# Designing an antibody Fv against a Mammaliicoccus HNH endonuclease

The starting design was an antibody Fv whose heavy chain (HC) and light chain (LC) lay across several patches of the target, an HNH endonuclease from Mammaliicoccus. All structures and changes in binding described here came from prediction, not measurement.

Target sequence: MSNKYTEEQTQFLRDNVKGTPFKKLTEMFNEKFGTNKSTRTISSFCGRNKLSNGLNTQFKKGHQSWNKGVKGVHAPGSEKGWFKKGNEPINTRPIGSTLVGKDGYLLVKIKDKGTRNEMWRPKHELIWEEVNGPKPDKHVIIFADRNKRNFDLNNLILVKRSELLKLNRQHLIYDNPELTQAGLTIVKIQEKLQEVEV

Starting design: VH: QVQLVQSGAEVKKPGSSVKVSCKSSGGIISLGPFSWVRQAPGQGLDWMGGIDPEFGTAAYAQKFQGRVTISADIFSNTAYMELNSLTSEDTAVYFCARIYTYNNGPQMAVWGQGTTVTVSS VL: QSALTQPPAVSGTPGQRVTISCSGSDSNIGSNDVNWYQQFPGTAPKLLIYSGNRRPSVVPDRFSGSKSGTSASLAISGLQSEDEAEYYCAAWDDSLEEIVFGGGTQLTVL

Predicted complex (target, then binder):
Amino acid sequence: MSNKYTEEQTQFLRDNVKGTPFKKLTEMFNEKFGTNKSTRTISSFCGRNKLSNGLNTQFKKGHQSWNKGVKGVHAPGSEKGWFKKGNEPINTRPIGSTLVGKDGYLLVKIKDKGTRNEMWRPKHELIWEEVNGPKPDKHVIIFADRNKRNFDLNNLILVKRSELLKLNRQHLIYDNPELTQAGLTIVKIQEKLQEVEV
Amino acid sequence: QVQLVQSGAEVKKPGSSVKVSCKSSGGIISLGPFSWVRQAPGQGLDWMGGIDPEFGTAAYAQKFQGRVTISADIFSNTAYMELNSLTSEDTAVYFCARIYTYNNGPQMAVWGQGTTVTVSS
Amino acid sequence: QSALTQPPAVSGTPGQRVTISCSGSDSNIGSNDVNWYQQFPGTAPKLLIYSGNRRPSVVPDRFSGSKSGTSASLAISGLQSEDEAEYYCAAWDDSLEEIVFGGGTQLTVL
Repeated sequence: MSNKYTEEQTQFLRDNVKGTPFKKLTEMFNEKFGTNKSTRTISSFCGRNKLSNGLNTQFKKGHQSWNKGVKGVHAPGSEKGWFKKGNEPINTRPIGSTLVGKDGYLLVKIKDKGTRNEMWRPKHELIWEEVNGPKPDKHVIIFADRNKRNFDLNNLILVKRSELLKLNRQHLIYDNPELTQAGLTIVKIQEKLQEVEV
Repeated sequence: QVQLVQSGAEVKKPGSSVKVSCKSSGGIISLGPFSWVRQAPGQGLDWMGGIDPEFGTAAYAQKFQGRVTISADIFSNTAYMELNSLTSEDTAVYFCARIYTYNNGPQMAVWGQGTTVTVSS
Repeated sequence: QSALTQPPAVSGTPGQRVTISCSGSDSNIGSNDVNWYQQFPGTAPKLLIYSGNRRPSVVPDRFSGSKSGTSASLAISGLQSEDEAEYYCAAWDDSLEEIVFGGGTQLTVL
């Protein structure tokens, strides 16, 4: 027979899911309703009915921290999102702090000493380099969907500076990453044809 | 080069606990979330949970909930996993990995070398 | 008791194309991208395929992934002896709110 739940049972889950580990929620449910449902059964039902406990949301499909970076608050030992901070000196922030650069890029503090460009690097470049190794000379990392807060690996592409110039001149960077990839292919062909000119 | 360097192998008695560390070398732990995955001898991979240092709140797989504590210390650039009430079934290699999140699910591109934990009497 | 089902073993000879299947459900593969990991004995897993068919820059283009419905497949063309390893599929499961793995497939190169 189906694993249907009564309206009272569903409402109990709705009322108690937020902030409650599913193991505990299941214990509470079984105690209240005299059932012996498993944690897996309860969590699956909650998932099908969009009842999230909020404890695993950082890994959930569609979860992005894109809007959290614009708050300018992050790590322990720095000022947090519980109050607004507008005037903290840049060079006193702890390593891992973020700020928004003039071009709208999210920057991460990687050093306590050096020039501003040595201390603060674009987050998307750091992420790309963790996976792919050091960024080659004469290249940049761009956002294929033009969203400077979309740090997904799919969205970060390596482009020669010469290619970027052509992409920008020909308006071949789109909100759609697949179209931007196609634009990059066009520019790579254009550069190949220029190389064979006699 | 970013590396995840884990603490050394441990031998534990049943009923005790173990705490495994995972230090980011050449990188910054707060760039993104971390995950812990274990592998018992001759077995597959089990996701244990993870943490996003920005949130500070850990996520746990149901199998381990109540026994595992996952944390991160941004100042030491280190993530931790502590597993309590050990039994011989907890004998495994424990890996940390950096999570890279996309709209369609997380990816683990950078992994630590693993920490062997042996539970025997 | 893996949430995703893989064959326990697959074999091939150098130069062949082999495939490794991964079967799941609507809550994992049906709703989310599949990632593939390669693991050599005594080492950590290595990300091979992410988001269905993308590769880290260090992974050769002879590795590819595909997905249809609740099933996914890893294809290895031009099989080489160095490809002998254990292969795992993985996906986020919306119902469990966990990362789930397949049971692993041992690839043997004859």

Numbering is sequential along each chain and follows no antibody scheme. Binder residues are marked HC or LC, and unmarked residues belong to the target.

On one side, HC Pro33, HC Trp47, HC Ala59, HC Ile99 and LC Trp92 surrounded Phe59. On another, the Fv covered the helix bearing Glu130, which formed a salt bridge with HC Arg98 and a hydrogen bond with HC Tyr100. CDR-H1 rested on neighbouring hydrophobic residues, while CDR-H3 and the region around CDR-L2 met Asp152, Leu153 and Asn154.

Each mutant was built on the best design so far, the current lead, and compared with it.

## HC arginine 98 to leucine and LC asparagine 32 to aspartate

Computational scoring placed this double mutant far below the current lead, and it yielded no reliable pose. HC Arg98, at the base of CDR-H3, had paired with Glu130, whereas LC Asn32 in CDR-L1 had no stable partner. Leucine cannot form that salt bridge, which made its loss the likelier cause, though the substitutions were not separated.

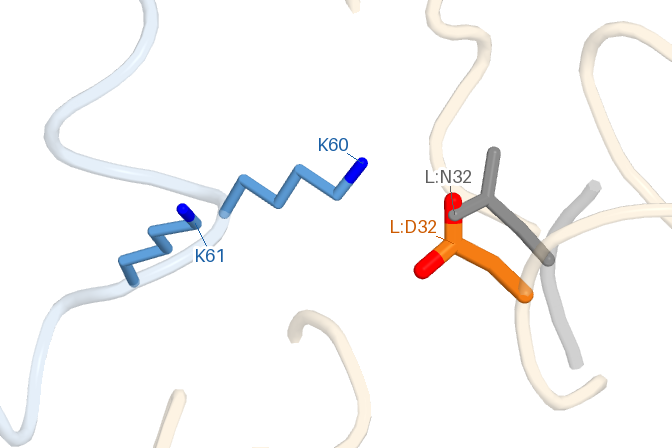
LC asparagine 32 to aspartate near Lys60 and Lys61, with the old side chain in gray, the new one in orange and target residues in blue. Here and below, any dashes link polar atoms that lie close in one sampled model; the discussion ignores those that don't recur across predictions.

## LC serine 95 to glycine

With glycine at this CDR-L3 position, the binder was predicted to match the current lead. The serine had only grazed Ser43, Gly47 and Arg48. Glycine made no lasting contact and the pose shifted, so this peripheral side chain apparently contributed little. The lead was retained.

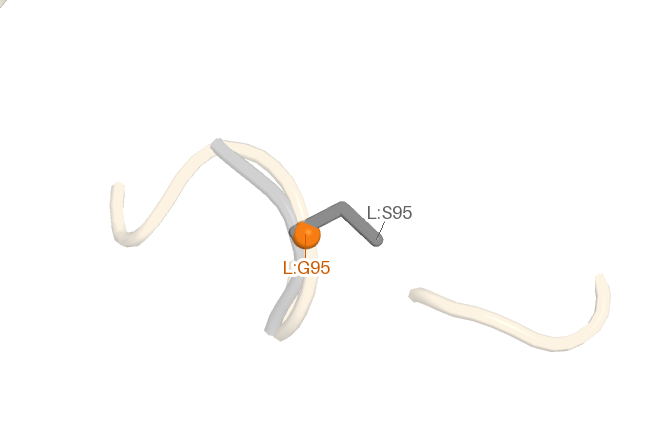
LC serine 95 to glycine, with the old binder laid onto the new pose and no target residue close enough to draw.

## HC isoleucine 51 to threonine and LC tyrosine 50 to phenylalanine

Together, these substitutions did essentially nothing to predicted binding, and neither was kept. HC position 51, in CDR-H2, merely brushed Phe59 before and after. At LC framework position 50, phenylalanine preserved the packing on Leu153 and added Asn154 in a shifted pose. The ring seemed able to serve without its hydroxyl, at least in this pairing.

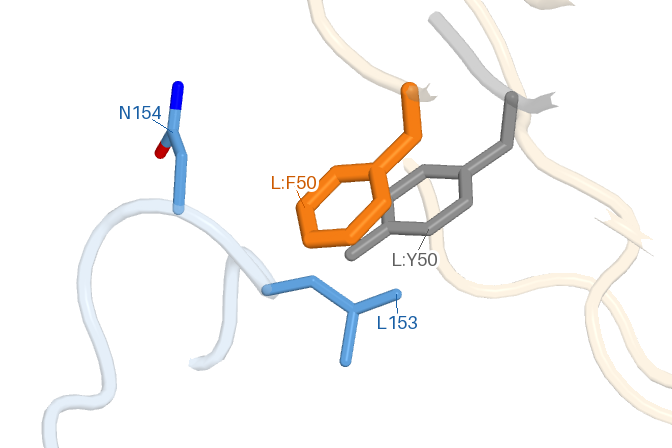
LC tyrosine 50 to phenylalanine beside Leu153 and Asn154.

## HC proline 33 to phenylalanine and HC alanine 59 to lysine

Following these substitutions in CDR-H1 and CDR-H2, the modelled complex showed impaired binding, so the lead stood. HC Phe33 still met Phe59 and also reached Trp66, while HC Lys59 exchanged Asn56 and Phe59 for Trp66. The pose moved, and CDR-H3 gained hydrogen bonds to Asp152 and Leu153, but HC Leu31 came off Glu130 and HC Tyr102 stopped packing on Asp152. Enlarging two small residues around Phe59 may have crowded the site, although neither could be blamed individually.

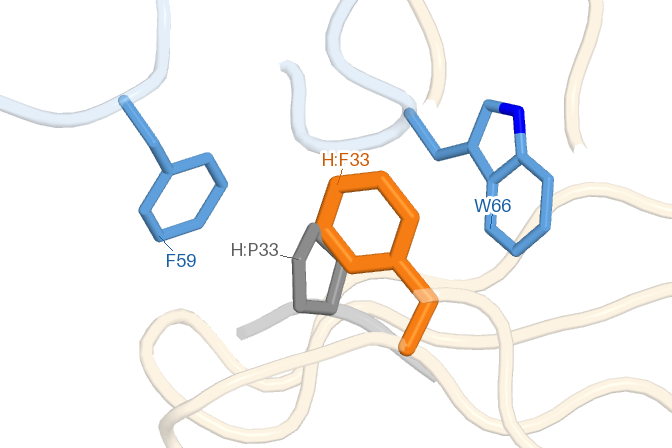
HC proline 33 to phenylalanine beside Phe59 and Trp66.

## HC leucine 31 to isoleucine

Predicted engagement of the target persisted unchanged in this CDR-H1 mutant, which was not adopted. Isoleucine kept the leucine's contacts with Val108, Leu126 and Glu130 and added Ile127. This largely hydrophobic patch between a strand and a helix appeared to accept either branching pattern.

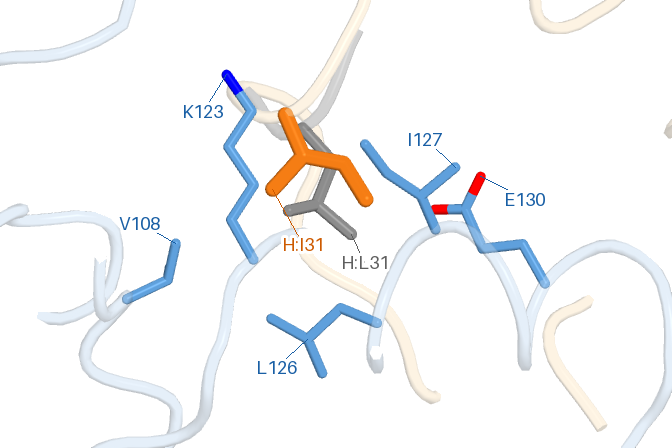
HC leucine 31 to isoleucine among Val108, Lys123, Leu126, Ile127 and Glu130.

## HC phenylalanine 55 to tryptophan

The calculations put this CDR-H2 mutant level with the current lead, which stayed in place. Phenylalanine had lain against His63, whereas the larger indole lay against Trp66, and HC Leu31 lost touch with Glu130. Trading one aromatic partner for another seemed to bring no net benefit.

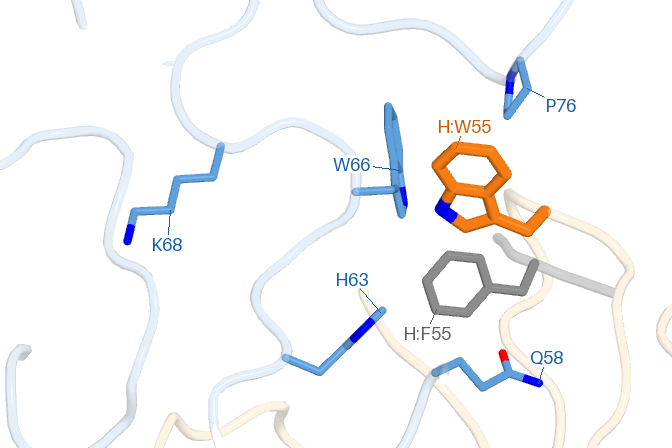
HC phenylalanine 55 to tryptophan near Gln58, His63, Trp66, Lys68 and Pro76.

## HC leucine 31 to methionine

With methionine here, the binder appeared in the model to equal the current lead and did not replace it. The flexible side chain held on to Val108 and Leu126 but gave up Glu130. Covering those hydrophobic residues probably mattered more than touching the glutamate from this position.

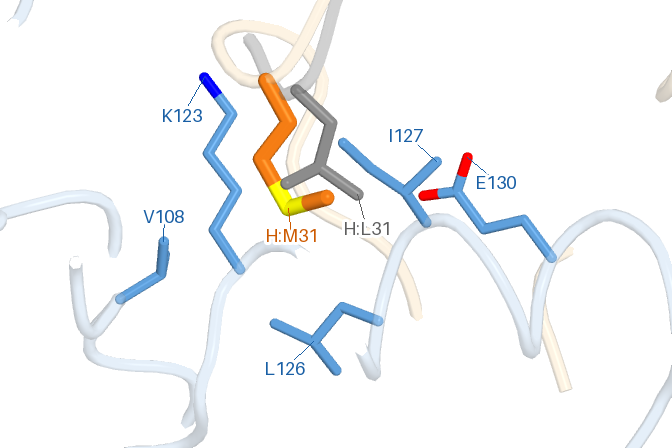
HC leucine 31 to methionine among Val108, Lys123, Leu126, Ile127 and Glu130.

## HC leucine 31 to glycine

The predicted effect of this mutant was to reduce binding, and it was set aside. Glycine lost the packing on Val108, Leu126 and Glu130. As the pose shifted, HC Ile29 moved onto Leu126, but LC Ser57 lost a hydrogen bond to Asn132. Read alongside isoleucine and methionine, this suggested that the patch needed hydrophobic bulk more than any exact shape.

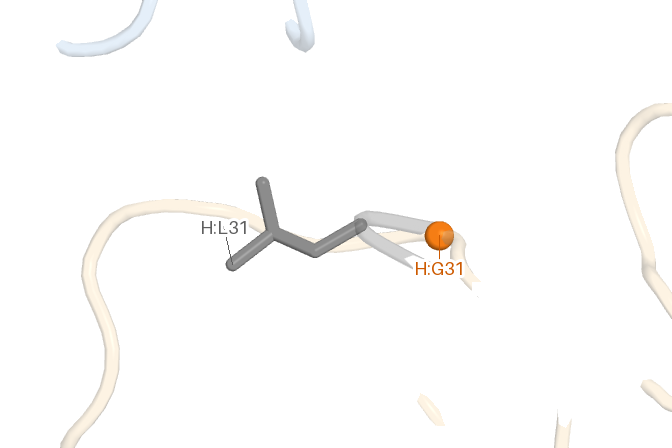
HC leucine 31 to glycine, with the old binder laid onto the new pose and no target residue within drawing range.

## HC isoleucine 28 to leucine and HC tyrosine 102 to serine

Following these substitutions, the complex showed improved binding in the prediction, and the double mutant became the current lead. In CDR-H1, HC Leu28 kept Ile95 but released Ile110. In CDR-H3, HC Tyr102 had packed on Asp152 and Asn154 and made a backbone hydrogen bond to Asp152. Serine still touched Asp152 but now bonded backbone to backbone with Lys61. Elsewhere, HC Gln65 gained Phe22 and HC Leu31 left Glu130.

The smaller residue may have let CDR-H3 settle between Lys61 and Asp152, but the credit belonged to the pair, since neither substitution was tried alone.

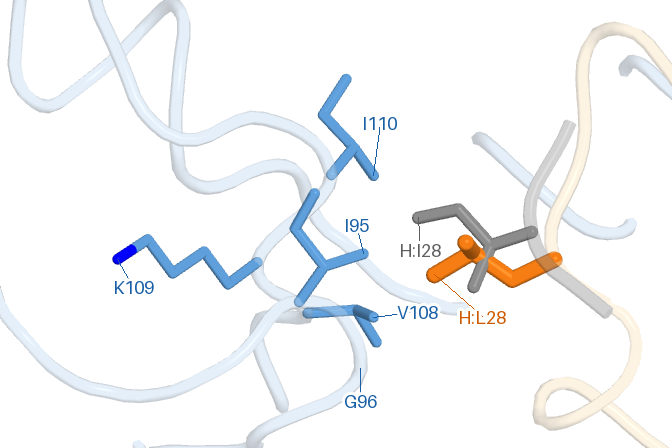
HC isoleucine 28 to leucine near Ile95, Gly96, Val108, Lys109 and Ile110.

## HC serine 102 to proline

Modelled engagement waned sharply in this mutant, so the serine stayed. Proline still packed on Asp152, but the backbone bond to Lys61 disappeared and the pose shifted. Lys60 lost the hydrogen bond from LC Asn32 and the salt bridge with LC Asp94 that it had in the lead, and HC Gln65 left Phe22. New backbone bonds from HC Asn104 to Asp152 and from LC Ser31 to Lys61 did not compensate. Unlike serine and tyrosine, proline lacks an amide hydrogen and locks the backbone, either of which could have upset this loop.

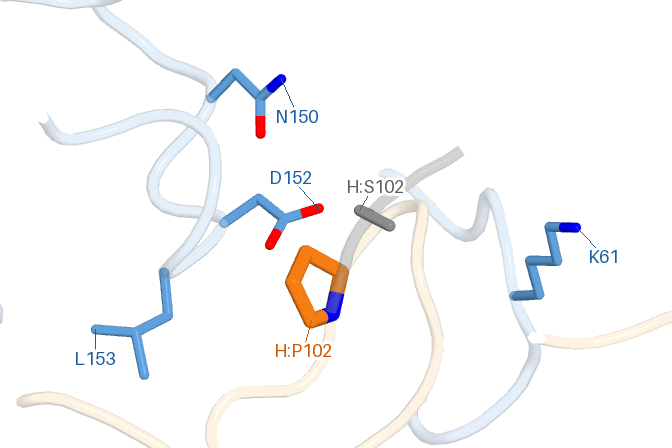
HC serine 102 to proline near Lys61, Asn150, Asp152 and Leu153.

## HC arginine 98 to tyrosine

Scoring of the modelled mutant left it far beneath the current lead, with no dependable pose. Arginine had both packed against Glu130 and paired with its charge, which a neutral, rigid ring could not reproduce. This single substitution showed how much the prediction depended on HC Arg98, most plausibly through its salt bridge.

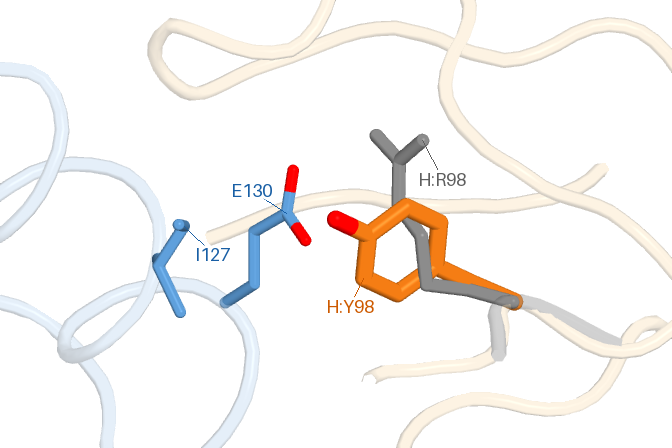
HC arginine 98 to tyrosine near Ile127 and Glu130, with the mutant laid onto the earlier design's pose.

## LC arginine 54 to glutamine

With glutamine at this CDR-L2 position, the binder was expected to outbind the current lead, and it took over that role. Arginine had packed on Asn154. Glutamine made no persistent contact, and LC Ser51 packed on Asn154 instead. Removing a long, charged side chain may have let the loop sit more comfortably, but the contacts alone did not explain the gain.

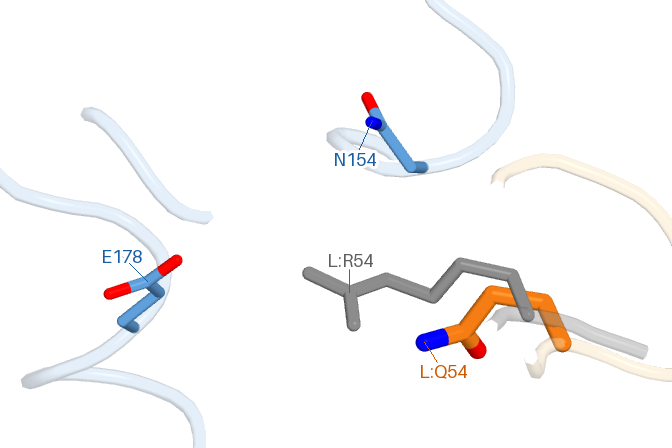
LC arginine 54 to glutamine near Asn154 and Glu178.

## LC tyrosine 50 to arginine

This substitution greatly reduced predicted binding and was discarded. Arginine still reached Leu153, but LC Pro56 came off Val131, and backbone hydrogen bonds were lost from LC Ser57 to Asn132 and from HC Tyr60 to Asn56. HC Thr57 gained a hydrogen bond to Gln58. A flexible cation was probably a poor cover for a leucine that had accommodated both tyrosine and phenylalanine.

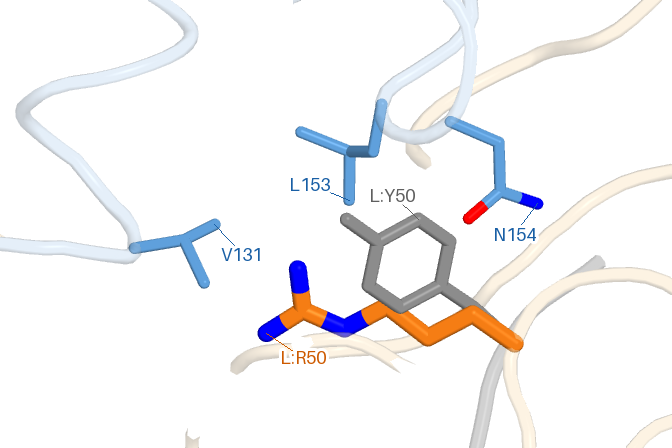
LC tyrosine 50 to arginine near Val131, Leu153 and Asn154.

## HC arginine 98 to leucine and LC tyrosine 50 to valine

Following these substitutions, computed binding was severely impaired, and the lead held. The Fv adopted a different pose in which neither new residue kept hold of the target, so both the Glu130 salt bridge and the ring on Leu153 were gone. Both positions had been sensitive to other single substitutions, and the damage could not be divided between them.

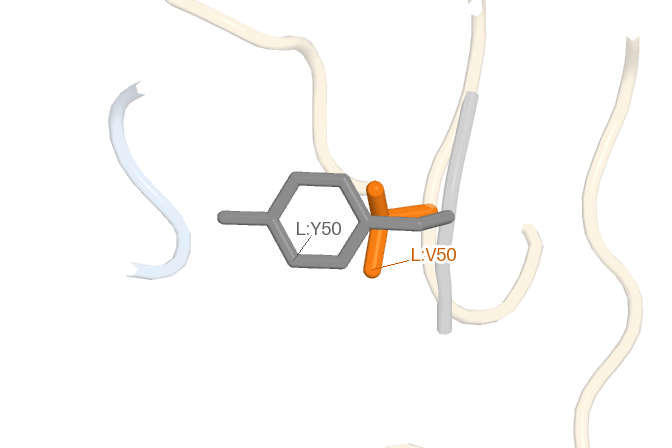
LC tyrosine 50 to valine, with the old binder laid onto the new pose and no target residue near enough to show.

## HC leucine 31 to glutamine and HC arginine 98 to serine

Engagement by this double mutant was predicted to fall steeply, and it was dropped. No trustworthy pose emerged. In the lead, HC Leu31 packed on Val108, Lys123 and Leu126, a mostly nonpolar surface unlikely to favor an amide. However, serine also removed the charge facing Glu130, which might have sufficed, so glutamine's own effect remained unknown.

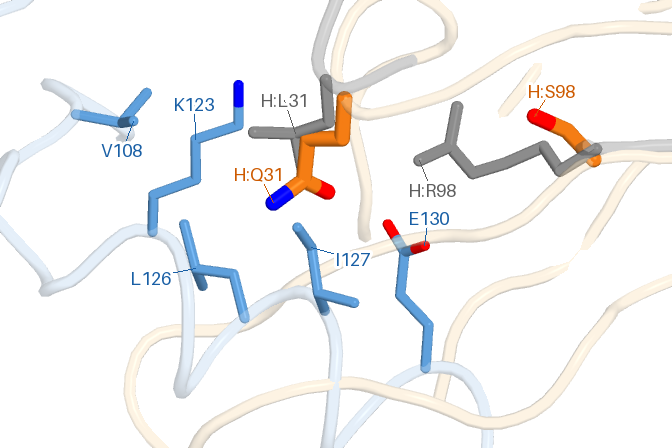
HC leucine 31 to glutamine and HC arginine 98 to serine near Val108, Lys123, Leu126, Ile127 and Glu130, with the mutant laid onto the earlier design's pose.

## HC glycine 105 to tyrosine

The prediction ranked this CDR-H3 mutant far below the current lead, which was kept. Glycine had only skimmed Lys60, and tyrosine found no stable partner. The pose shifted, separating HC Trp47 from Phe59 and HC Ala59 from Leu55 and breaking the backbone bond from HC Thr57 to Gln58. Despite its scant contact, glycine may have supplied room or a backbone turn that the loop required.

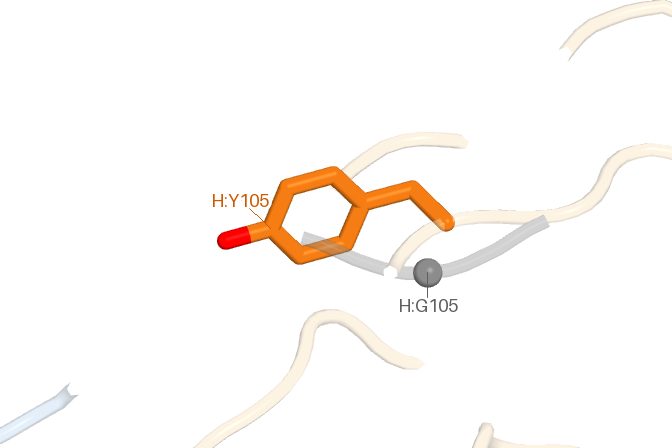
HC glycine 105 to tyrosine, with the old binder laid onto the new pose and no target residue close enough to appear.

## HC threonine 101 to isoleucine

With isoleucine at this CDR-H3 position, the binder was predicted to perform about as well as the current lead, and threonine was retained. Isoleucine kept the packing on Lys60, Lys61 and Gly62 but lost Phe59. HC Leu31 traded Val108 for Ile127, and HC Gln1 gained a hydrogen bond to the Glu129 backbone. Either beta-branched residue seemed to fit, with no reward for extra hydrophobicity.

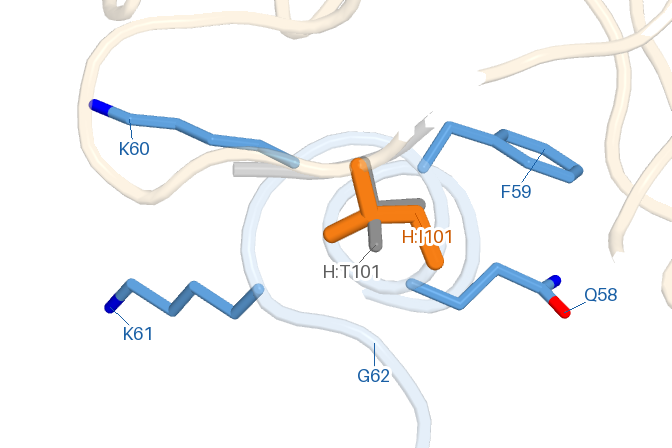
HC threonine 101 to isoleucine beside Gln58, Phe59, Lys60, Lys61 and Gly62.

## The resulting design

The best design carried HC isoleucine 28 to leucine, HC tyrosine 102 to serine and LC arginine 54 to glutamine. It was predicted to bind far better than the start, with a confidently modelled interface.

Final design: VH: QVQLVQSGAEVKKPGSSVKVSCKSSGGLISLGPFSWVRQAPGQGLDWMGGIDPEFGTAAYAQKFQGRVTISADIFSNTAYMELNSLTSEDTAVYFCARIYTSNNGPQMAVWGQGTTVTVSS VL: QSALTQPPAVSGTPGQRVTISCSGSDSNIGSNDVNWYQQFPGTAPKLLIYSGNQRPSVVPDRFSGSKSGTSASLAISGLQSEDEAEYYCAAWDDSLEEIVFGGGTQLTVL

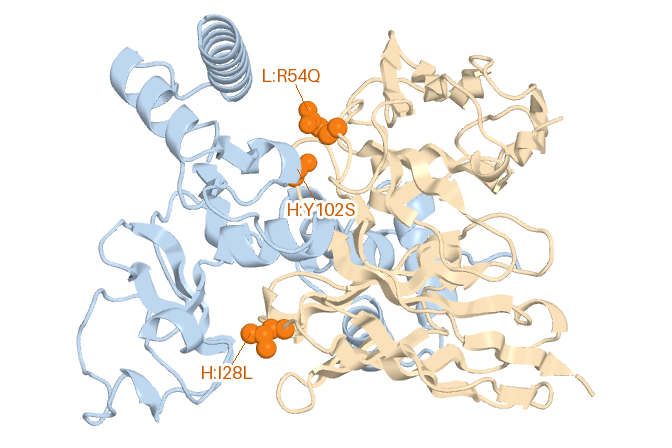
The whole final complex, with the target in pale blue, the binder in pale orange and the side chains that differ from the start as orange spheres.

## What this target wants from a binder

The predictions favored arginine at HC 98 opposite Glu130, since every mutant lacking it fared far worse. They also favored an aromatic ring at LC 50 over Leu153, and leucine, isoleucine or methionine at HC 31 over Val108 and Leu126.

Phe59 remained enclosed by HC Pro33, HC Trp47, HC Ala59 and CDR-H3. In the final model, neighbouring Lys60 was held by LC Asn32, LC Asp94 and the backbones of HC Ser102 and HC Asn103. The preferred CDR-H3 had glycine at HC 105 and serine at HC 102, the latter gaining only in company with HC Leu28. Near Asn154, neutral glutamine was preferred to arginine at LC 54.

The predictions argued against replacing HC Arg98, putting arginine at LC 50, stripping the side chain from HC 31, enlarging HC 33 and HC 59 together, and introducing proline at HC 102 or tyrosine at HC 105.